# Editing a nanobody against a nuclear transport factor 2 family protein

This site asks a binder to cover aromatic and aliphatic side chains while accommodating the acids, bases and amides around them. Burying nonpolar surface is generally favorable, but polar groups stripped of water need new partners. The target is a nuclear transport factor 2 family protein from Flavobacteriaceae.

Target sequence: MKFFASCALLIYTSLCFAQGPAKPISDEILESIKKDVWIPFMEAYDQLDSQKIKSIHTKDIVRQMVDQNKIETGENYLENFGGFLASVKDHGNKLGIAFAILNTAINETEDVAIQTGYYQLSSQNEGDPSLIVRGYGYFNVGLRKENGTWKIWMDSDKHTDISEDDFNNCEIIYKL

Starting nanobody: EVQLVESGGGLVQAGGSLRLSCVASGIDSSDYYMAWYRQPPGNERDWVATIFRWLTLYADSVKGRFTVSRDNAKNTLYLQMNSLEPEDTATYYCWDEKHKIWGQGTLVTVSS

Computed backbone of the complex, before any changes:
């Protein structure tokens, strides 16, 4: 098994010399998370669907606000997130989001996972001919199964200054 | 007590600039959806700009001239308004979606 981002972790100096090969995450697990979380996430942005974005999170979701050393939990966070999508719809704008998955870690019983990666965020004002890429973020999400379905249990992200080429050269990219 | 207080309005000549501030107290408004609206005299309140996390969105009438930003340390939302036109004359309000509250407004008058 090859480390897949050990050289990419060179940036923070997590070099592969101290690690043996990691066990690959099964394609079945990655596809189940993609189906339950990332596809609906992208659809919620594409459709501006507040209920869909809320539904992919656990009720006890923990949102980490990295630059403020604070957390927000539960319904308050989800209503704010859903309200944002509803307002974009009300104003006649459009959104798009795409994801690159960099790392996946999973527990022994395969019902809790952590994924890190990038997202590409796009928007379109009424006068724009198409969606325009507005920038990129780096995310870290905690995932767990609830009744057989993967949901986001913990979420944090921040703006990042990667290029479009950096994003497009990632091994795993999800886009609609 | 939860409050939004706008400031920075005033009289300015066409082509000029103003920076509006909206200070939130009693709430933590960072990371949340917030917006600027404006109400021209005798008209309804119109959306101007939105911020959610690091994403900003603008009404077509202000795109390229106005910039919304946020200072989380000061719990303050800003609207930088450049290349002002008489049609920008309005009372400007900030909005907090989570708490469904408006500020009191700050009047901007752009003279030709």
């Amino acid at each position: 098994m090859k480390f897949f981002a050990s050289c990419a972790l060179l940036i923070y100096t997590s070099l592969c010399f101290a690690q043996g090969p990691a066990k690959p995450i099964s394609d079945e697990i990655l596809e189940s998370i993609k189906k339950d979380v990332w596809i609906p996430f992208m659809e919620a942005y594409d459709q501006l669907d507040s209920q869909k974005i809320k539904s992919i999170h656990t009720k006890d979701i923990v949102r980490q606000m990295v630059d403020q050393n604070k957390i927000e939990t539960g319904e308050n966070y989800l209503e704010n997130f859903g309200g944002f999508l509803a307002s974009v719809k009300d104003h006649g704008n459009k959104l798009g989001i795409a994801f690159a998955i960099l790392n996946t870690a999973i527990n022994e019983t395969e019902d809790v996972a952590i994924q890190t990666g990038y997202y590409q965020l796009s928007s379109q004002n009424e006068g724009d001919p198409s969606l325009i890429v507005r920038g990129y973020g780096y995310f870290n999400v905690g995932l767990r199964k609830e009744n057989g379905t993967w949901k986001i249990w913990m979420d944090s992200d921040k703006h990042t200054d990667i290029s479009e080429d950096d994003f497009n050269n990632c091994e795993i990219i999800y886009k609609l | 007590e939860v409050q939004l207080v706008e400031s920075g309005g005033g009289l300015v000549q066409a082509g000029g600039s103003l920076r509006l501030s909206c200070v939130a107290s009693g709430i933590d408004s960072s990371d949340y959806y917030m917006a600027w609206y404006r109400q021209p005299p005798g008209n309804e309140r119109d959306w101007v700009a939105t911020i959610f996390r690091w994403l900003t969105l603008y009404a077509d009438s202000v795109k390229g001239r106005f910039t919304v930003s946020r200072d989380n340390a000061k719990n303050t939302l800003y609207l930088q308004m450049n290349s002002l036109e008489p049609e920008d004359t309005a009372t400007y309000y900030c909005w907090d979606e989570k708490h469904k509250i408006w500020g009191q407004g700050t009047l901007v008058t752009v003279s030709s």

All structures and binding effects here are computed, not measured. Numbering runs sequentially along each chain rather than following an antibody scheme. Each design is made from the current lead, initially the starting nanobody, and compared with it.

## Tyr33→Asn, Arg53→Tyr, Leu57→Arg, Tyr58→Trp

Q: What does this CDR1 edit do alongside three in CDR2?

A: Predicted affinity falls sharply. In the current lead, Tyr33 lies against target Phe84 and Ser87, and Arg53 forms a salt bridge with target Asp157. Losing these contacts may matter, but the variant cannot be placed reliably.

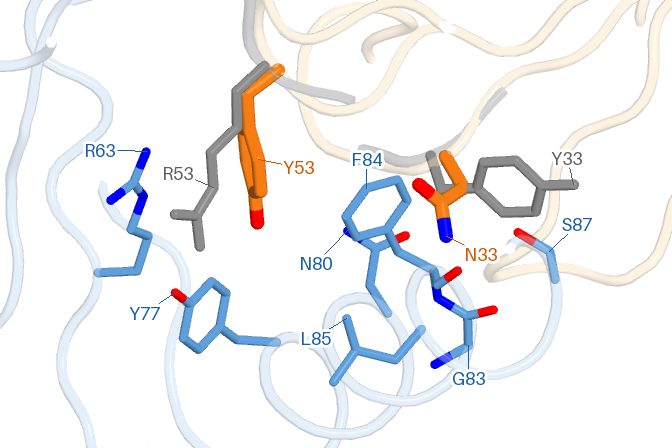
Arg53→Tyr and Tyr33→Asn overlaid on the earlier pose near target Arg63 and Phe84, with old side chains gray, new ones orange and target residues blue. Throughout, dashed lines are the polar contacts of just the one model drawn; the text follows the consensus of the predictions, so the two can differ.

## Tyr33→Phe

Q: What happens when this CDR1 ring loses its hydroxyl?

A: The edit is predicted to be advantageous, and this design becomes the current lead. The hydrogen bond to target Ser87 disappears, but the ring still meets Phe84 and Ser87 and adds Gly83. Binder Leu57 also settles against target Phe84. Packing seems to matter more here than the hydroxyl.

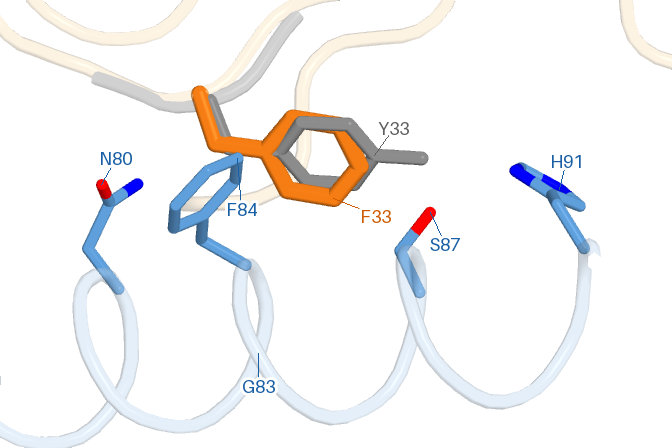
Tyr33→Phe beside target Gly83, Phe84 and Ser87.

## Ser30→Arg, Phe52→Leu, Leu57→Phe, Lys98→Arg

Q: How do these edits across all three CDRs fare?

A: The design is predicted to bind far more weakly. Leu52 keeps target Phe84 but loses Phe81, while Phe57 leaves Phe84 for Val88, Asn93 and Ser123. Arg30 loses a hydrogen bond to target Gln68, and Arg98 approaches the target's positive Lys70. Poorer aromatic packing may contribute.

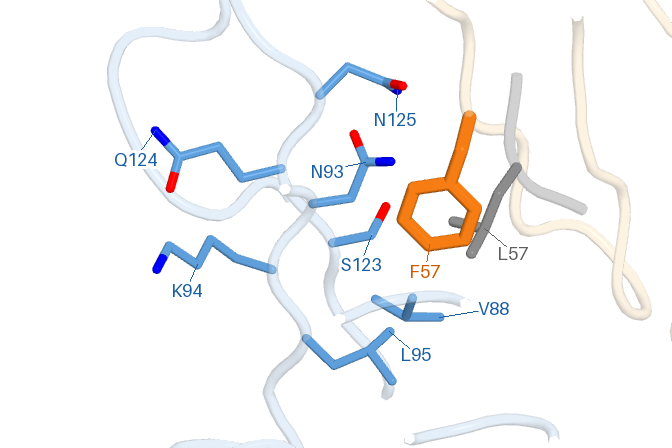
Leu57→Phe near target Val88, Asn93 and Ser123.

## Phe33→Trp, Arg53→Ser

Q: What comes of a larger CDR1 ring and a smaller CDR2 side chain?

A: Predicted affinity rises, and both edits enter the current lead. Trp33 adds packing against target Asn80 and a hydrogen bond to its backbone. Ser53 makes no lasting contact, giving up target Asp157 and Tyr77 but removing a positive charge beside Arg63. Either edit could account for the gain.

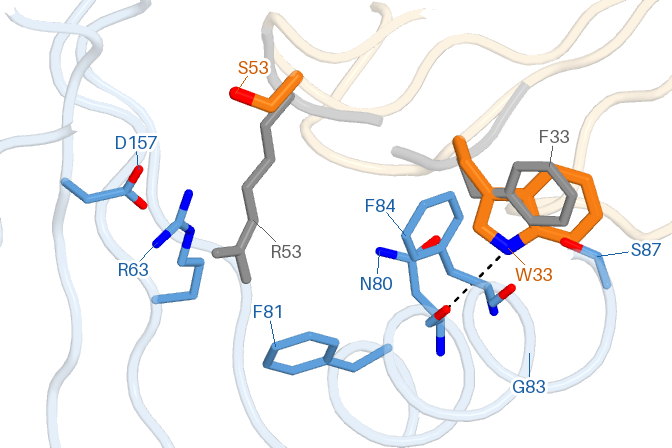
Phe33→Trp and Arg53→Ser with target Arg63, Asn80, Phe84 and Asp157.

## Tyr32→Phe, Thr50→Leu, Leu55→Val, Leu57→Val

Q: How does the site respond to these nonpolar replacements in CDR1 and CDR2?

A: They are predicted to weaken binding greatly. Phe32 loses the hydrogen bond to the backbone of target Asn76. Leu50 still touches target Phe84, but both valines lose it, suggesting that they are too short.

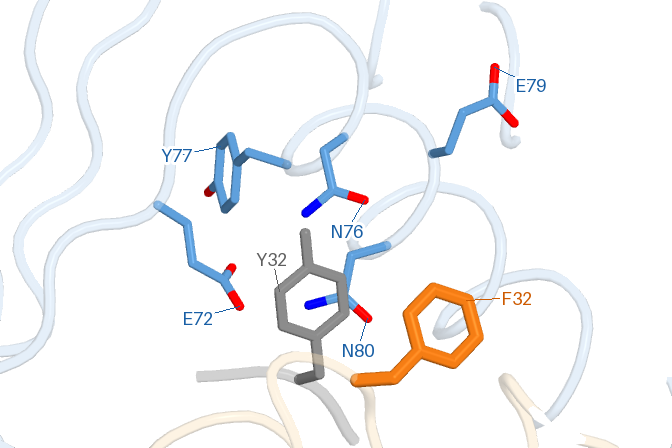
Tyr32→Phe near target Glu72, Asn76 and Asn80.

## Ser29→Ile, Tyr32→Ile, Phe52→Ile, Leu57→Ala

Q: What do three isoleucines and an alanine do in these loops?

A: Predicted affinity decreases steeply. The edits replace side chains resting on target Glu72, Asn80, Phe81 and Phe84, although Ser29 has no stable partner. Without a trustworthy pose, the cause remains uncertain.

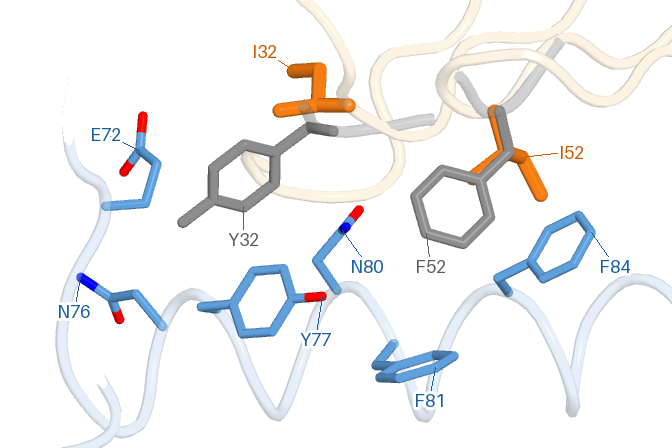
Tyr32→Ile and Phe52→Ile overlaid on the earlier pose near target Glu72, Phe81 and Phe84.

## Asp28→Gly, Ser30→Asn, Tyr32→His, Leu55→Ser

Q: What follows from reworking CDR1 and making position 55 polar?

A: The combination is predicted to be severely damaging. Gly28 loses the salt bridge to target Lys70, and Ser55 gives up packing on target Phe84, Leu121 and Arg134. His32 hydrogen-bonds to target Glu72, which Asn30 only grazes, apparently too little compensation.

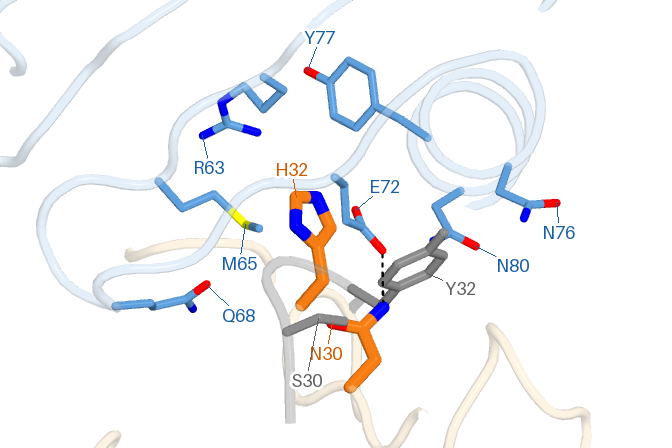
Tyr32→His and Ser30→Asn near target Met65, Gln68 and Glu72.

## Ser29→Ile, Ser30→Arg

Q: What if two neighboring CDR1 serines become bulkier?

A: Predicted affinity falls. Ile29 finds no steady partner. Arg30 hydrogen-bonds to the backbone of target Gln68 but sits near positive Lys70. Binder Asp31 gains a salt bridge while Lys98 loses one, so the contacts give no clear explanation.

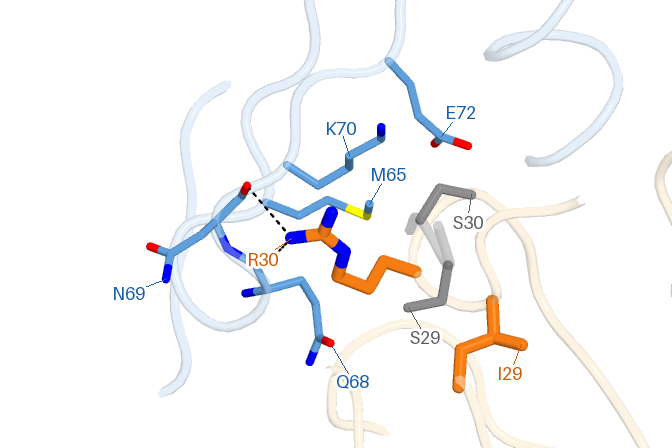
Ser30→Arg and Ser29→Ile beside target Gln68 and Lys70.

## Asp28→Ser, Tyr32→Lys, Tyr58→Lys, Glu97→Val

Q: How does a more positive set of loops fare?

A: It is predicted to bind much more weakly. Lys32 pairs with target Glu72 and the Lys58 backbone bonds to Asn125, but Ser28 loses the Lys70 salt bridge and Val97 has no stable contact. Binder Asp31 and Trp33 also lose hydrogen bonds to target Asn80, suggesting that CDR1 shifts.

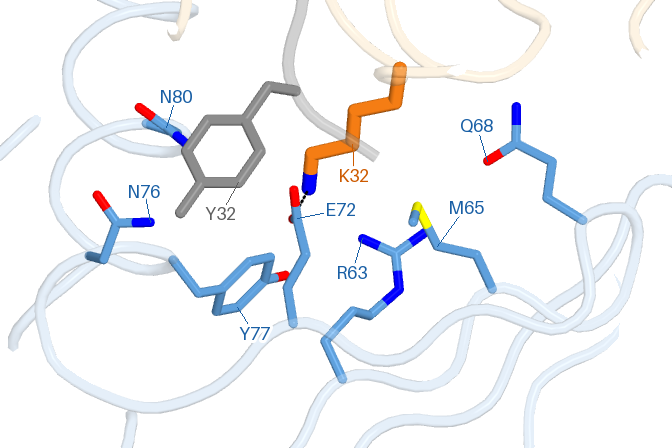
Tyr32→Lys near target Met65, Glu72 and Asn80.

## Asp28→Glu, Tyr32→Ser

Q: What results from a longer acid and the removal of a ring in CDR1?

A: Predicted affinity decreases. Glu28 keeps its charge but loses the salt bridge to target Lys70. Ser32 merely brushes target Asn80, whereas tyrosine covers Glu72, Asn76 and Asn80. Neither loss is replaced, which may explain the result.

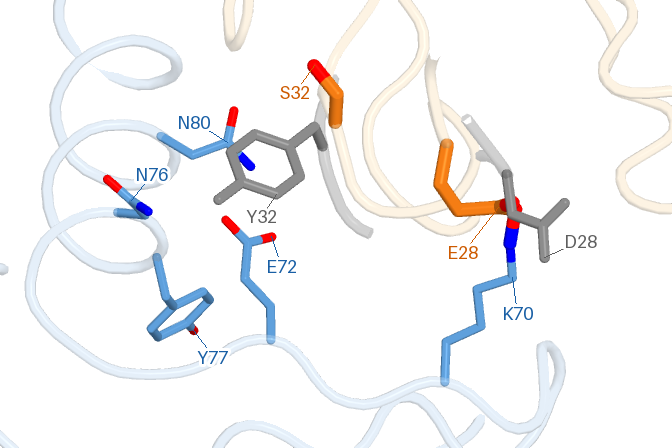
Tyr32→Ser and Asp28→Glu with target Lys70, Glu72 and Asn80.

## Ser30→Asp, Tyr32→Phe, Phe52→Trp, Leu57→Glu

Q: What do two added acids and two altered rings do?

A: They are predicted to weaken binding markedly. Asp30 pairs with target Lys70 but lies near negative Glu72. Phe32 loses target Asn76, while Trp52 keeps both target phenylalanines. Glu57 trades target Phe84 for a hydrogen bond to Ser123, possibly a costly exchange.

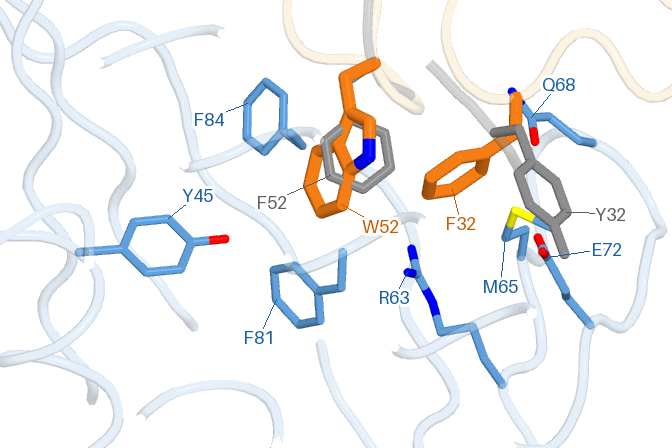
Tyr32→Phe and Phe52→Trp near target Met65, Phe81 and Phe84.

## Ser30→Leu, Tyr32→Pro, Glu97→Gly, Lys98→Asp

Q: What happens when CDR1 and CDR3 change together?

A: The design is predicted to bind more tightly and becomes the current lead. Pro32 leaves target Asn76 and Asn80 to rest on Met65, Lys70 and Glu72, and the Leu30 backbone bonds to target Gln68. Binder Asp31 takes over the Lys70 salt bridge from Asp28. Asp98 hydrogen-bonds to target Asn80, which Gly97 skims, though it replaces a salt bridge to Glu72 with a like charge. Proline restricts the backbone and may favor this loop arrangement, but no edit is isolated.

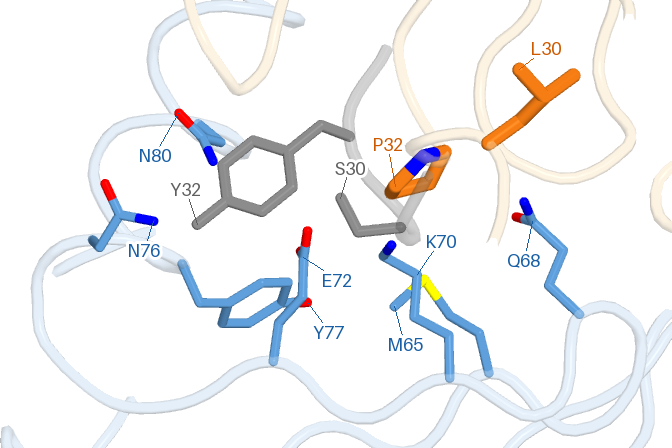
Tyr32→Pro and Ser30→Leu beside target Met65, Gln68, Lys70 and Glu72.

## Leu55→Phe

Q: How does an aromatic ring fare at this CDR2 position?

A: It is predicted to be tolerated, with little change, and the current lead keeps leucine. Phe55 adds target Phe84 and Leu95 to the existing Leu121 and Arg134 contacts. Binder Trp54 loses its packing on Arg134, perhaps offsetting the gain.

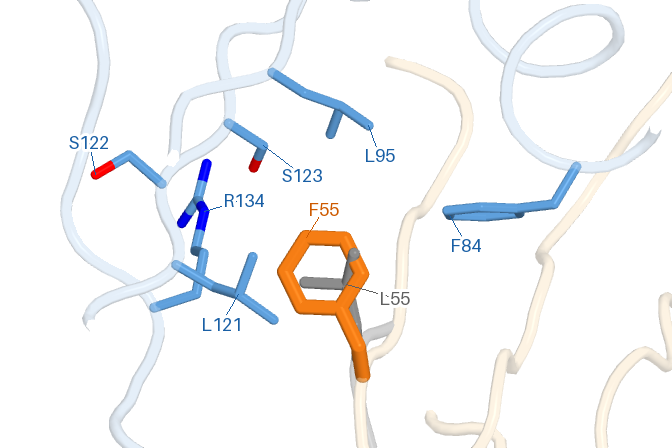
Leu55→Phe among target Phe84, Leu95, Leu121 and Arg134.

## Leu57→Ser

Q: What does a small polar side chain do here in CDR2?

A: Predicted affinity falls steeply. Ser57 loses target Phe84 and only grazes Asn93 and Asn125. Binder Phe52 also loses target Phe81, suggesting that leucine supports the surrounding packing.

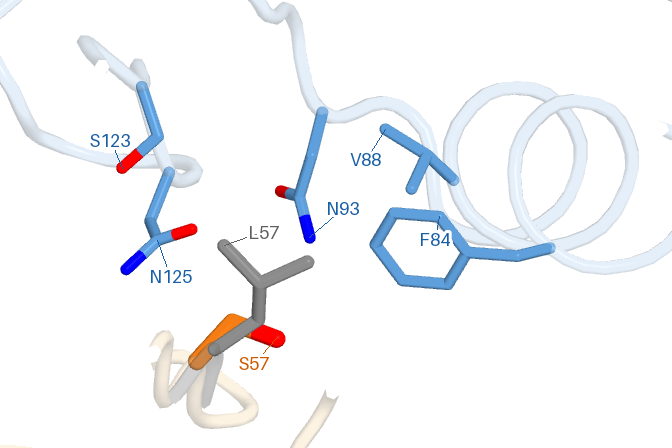
Leu57→Ser near target Phe84, Asn93 and Asn125.

## Leu57→Asn

Q: What about a polar side chain closer to leucine in size?

A: It is predicted to be strongly damaging. Asn57 hydrogen-bonds to target Ser123 instead of covering Phe84, and binder Leu30 and Asp60 lose hydrogen bonds. Similar size apparently cannot replace nonpolar character.

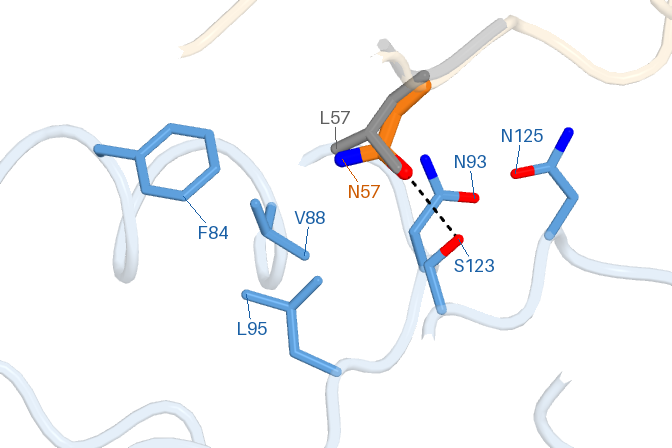
Leu57→Asn near target Phe84 and Ser123.

## The resulting design

The best design carries Ser30→Leu, Tyr32→Pro, Tyr33→Trp, Arg53→Ser, Glu97→Gly and Lys98→Asp. It is predicted to bind far more tightly than the starting nanobody, with a confidently modelled interface.

Final sequence: EVQLVESGGGLVQAGGSLRLSCVASGIDSLDPWMAWYRQPPGNERDWVATIFSWLTLYADSVKGRFTVSRDNAKNTLYLQMNSLEPEDTATYYCWDGDHKIWGQGTLVTVSS

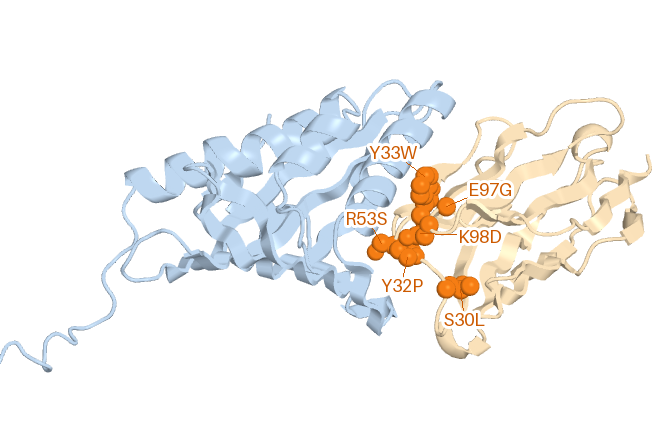
The final complex, with the target pale blue, the binder pale orange and side chains that differ from the start as orange spheres.

## What this target wants

The predictions favor nonpolar cover for target Phe81 and Phe84, supplied by binder Trp33, Phe52 and Leu57. The case for Leu57 is clearest, since single polar replacements sharply lower predicted affinity. Binder position 55 accepts leucine or phenylalanine. Trp54 lies against target Tyr119, Leu121 and Tyr136, though no edit tests its importance.

At the polar edge, the favored arrangement combines CDR1 backbone hydrogen bonds, binder Asp31 and Pro32 against target Lys70, and binder Asp98 against target Asn80. These features arrive together, just as the small, neutral Ser53 arrives with Trp33, so they are supported only as sets.

The predictions argue against polar residues at binder position 57, trimming CDR1 contacts without replacing them, and trading packing on target Phe84 for a new hydrogen bond.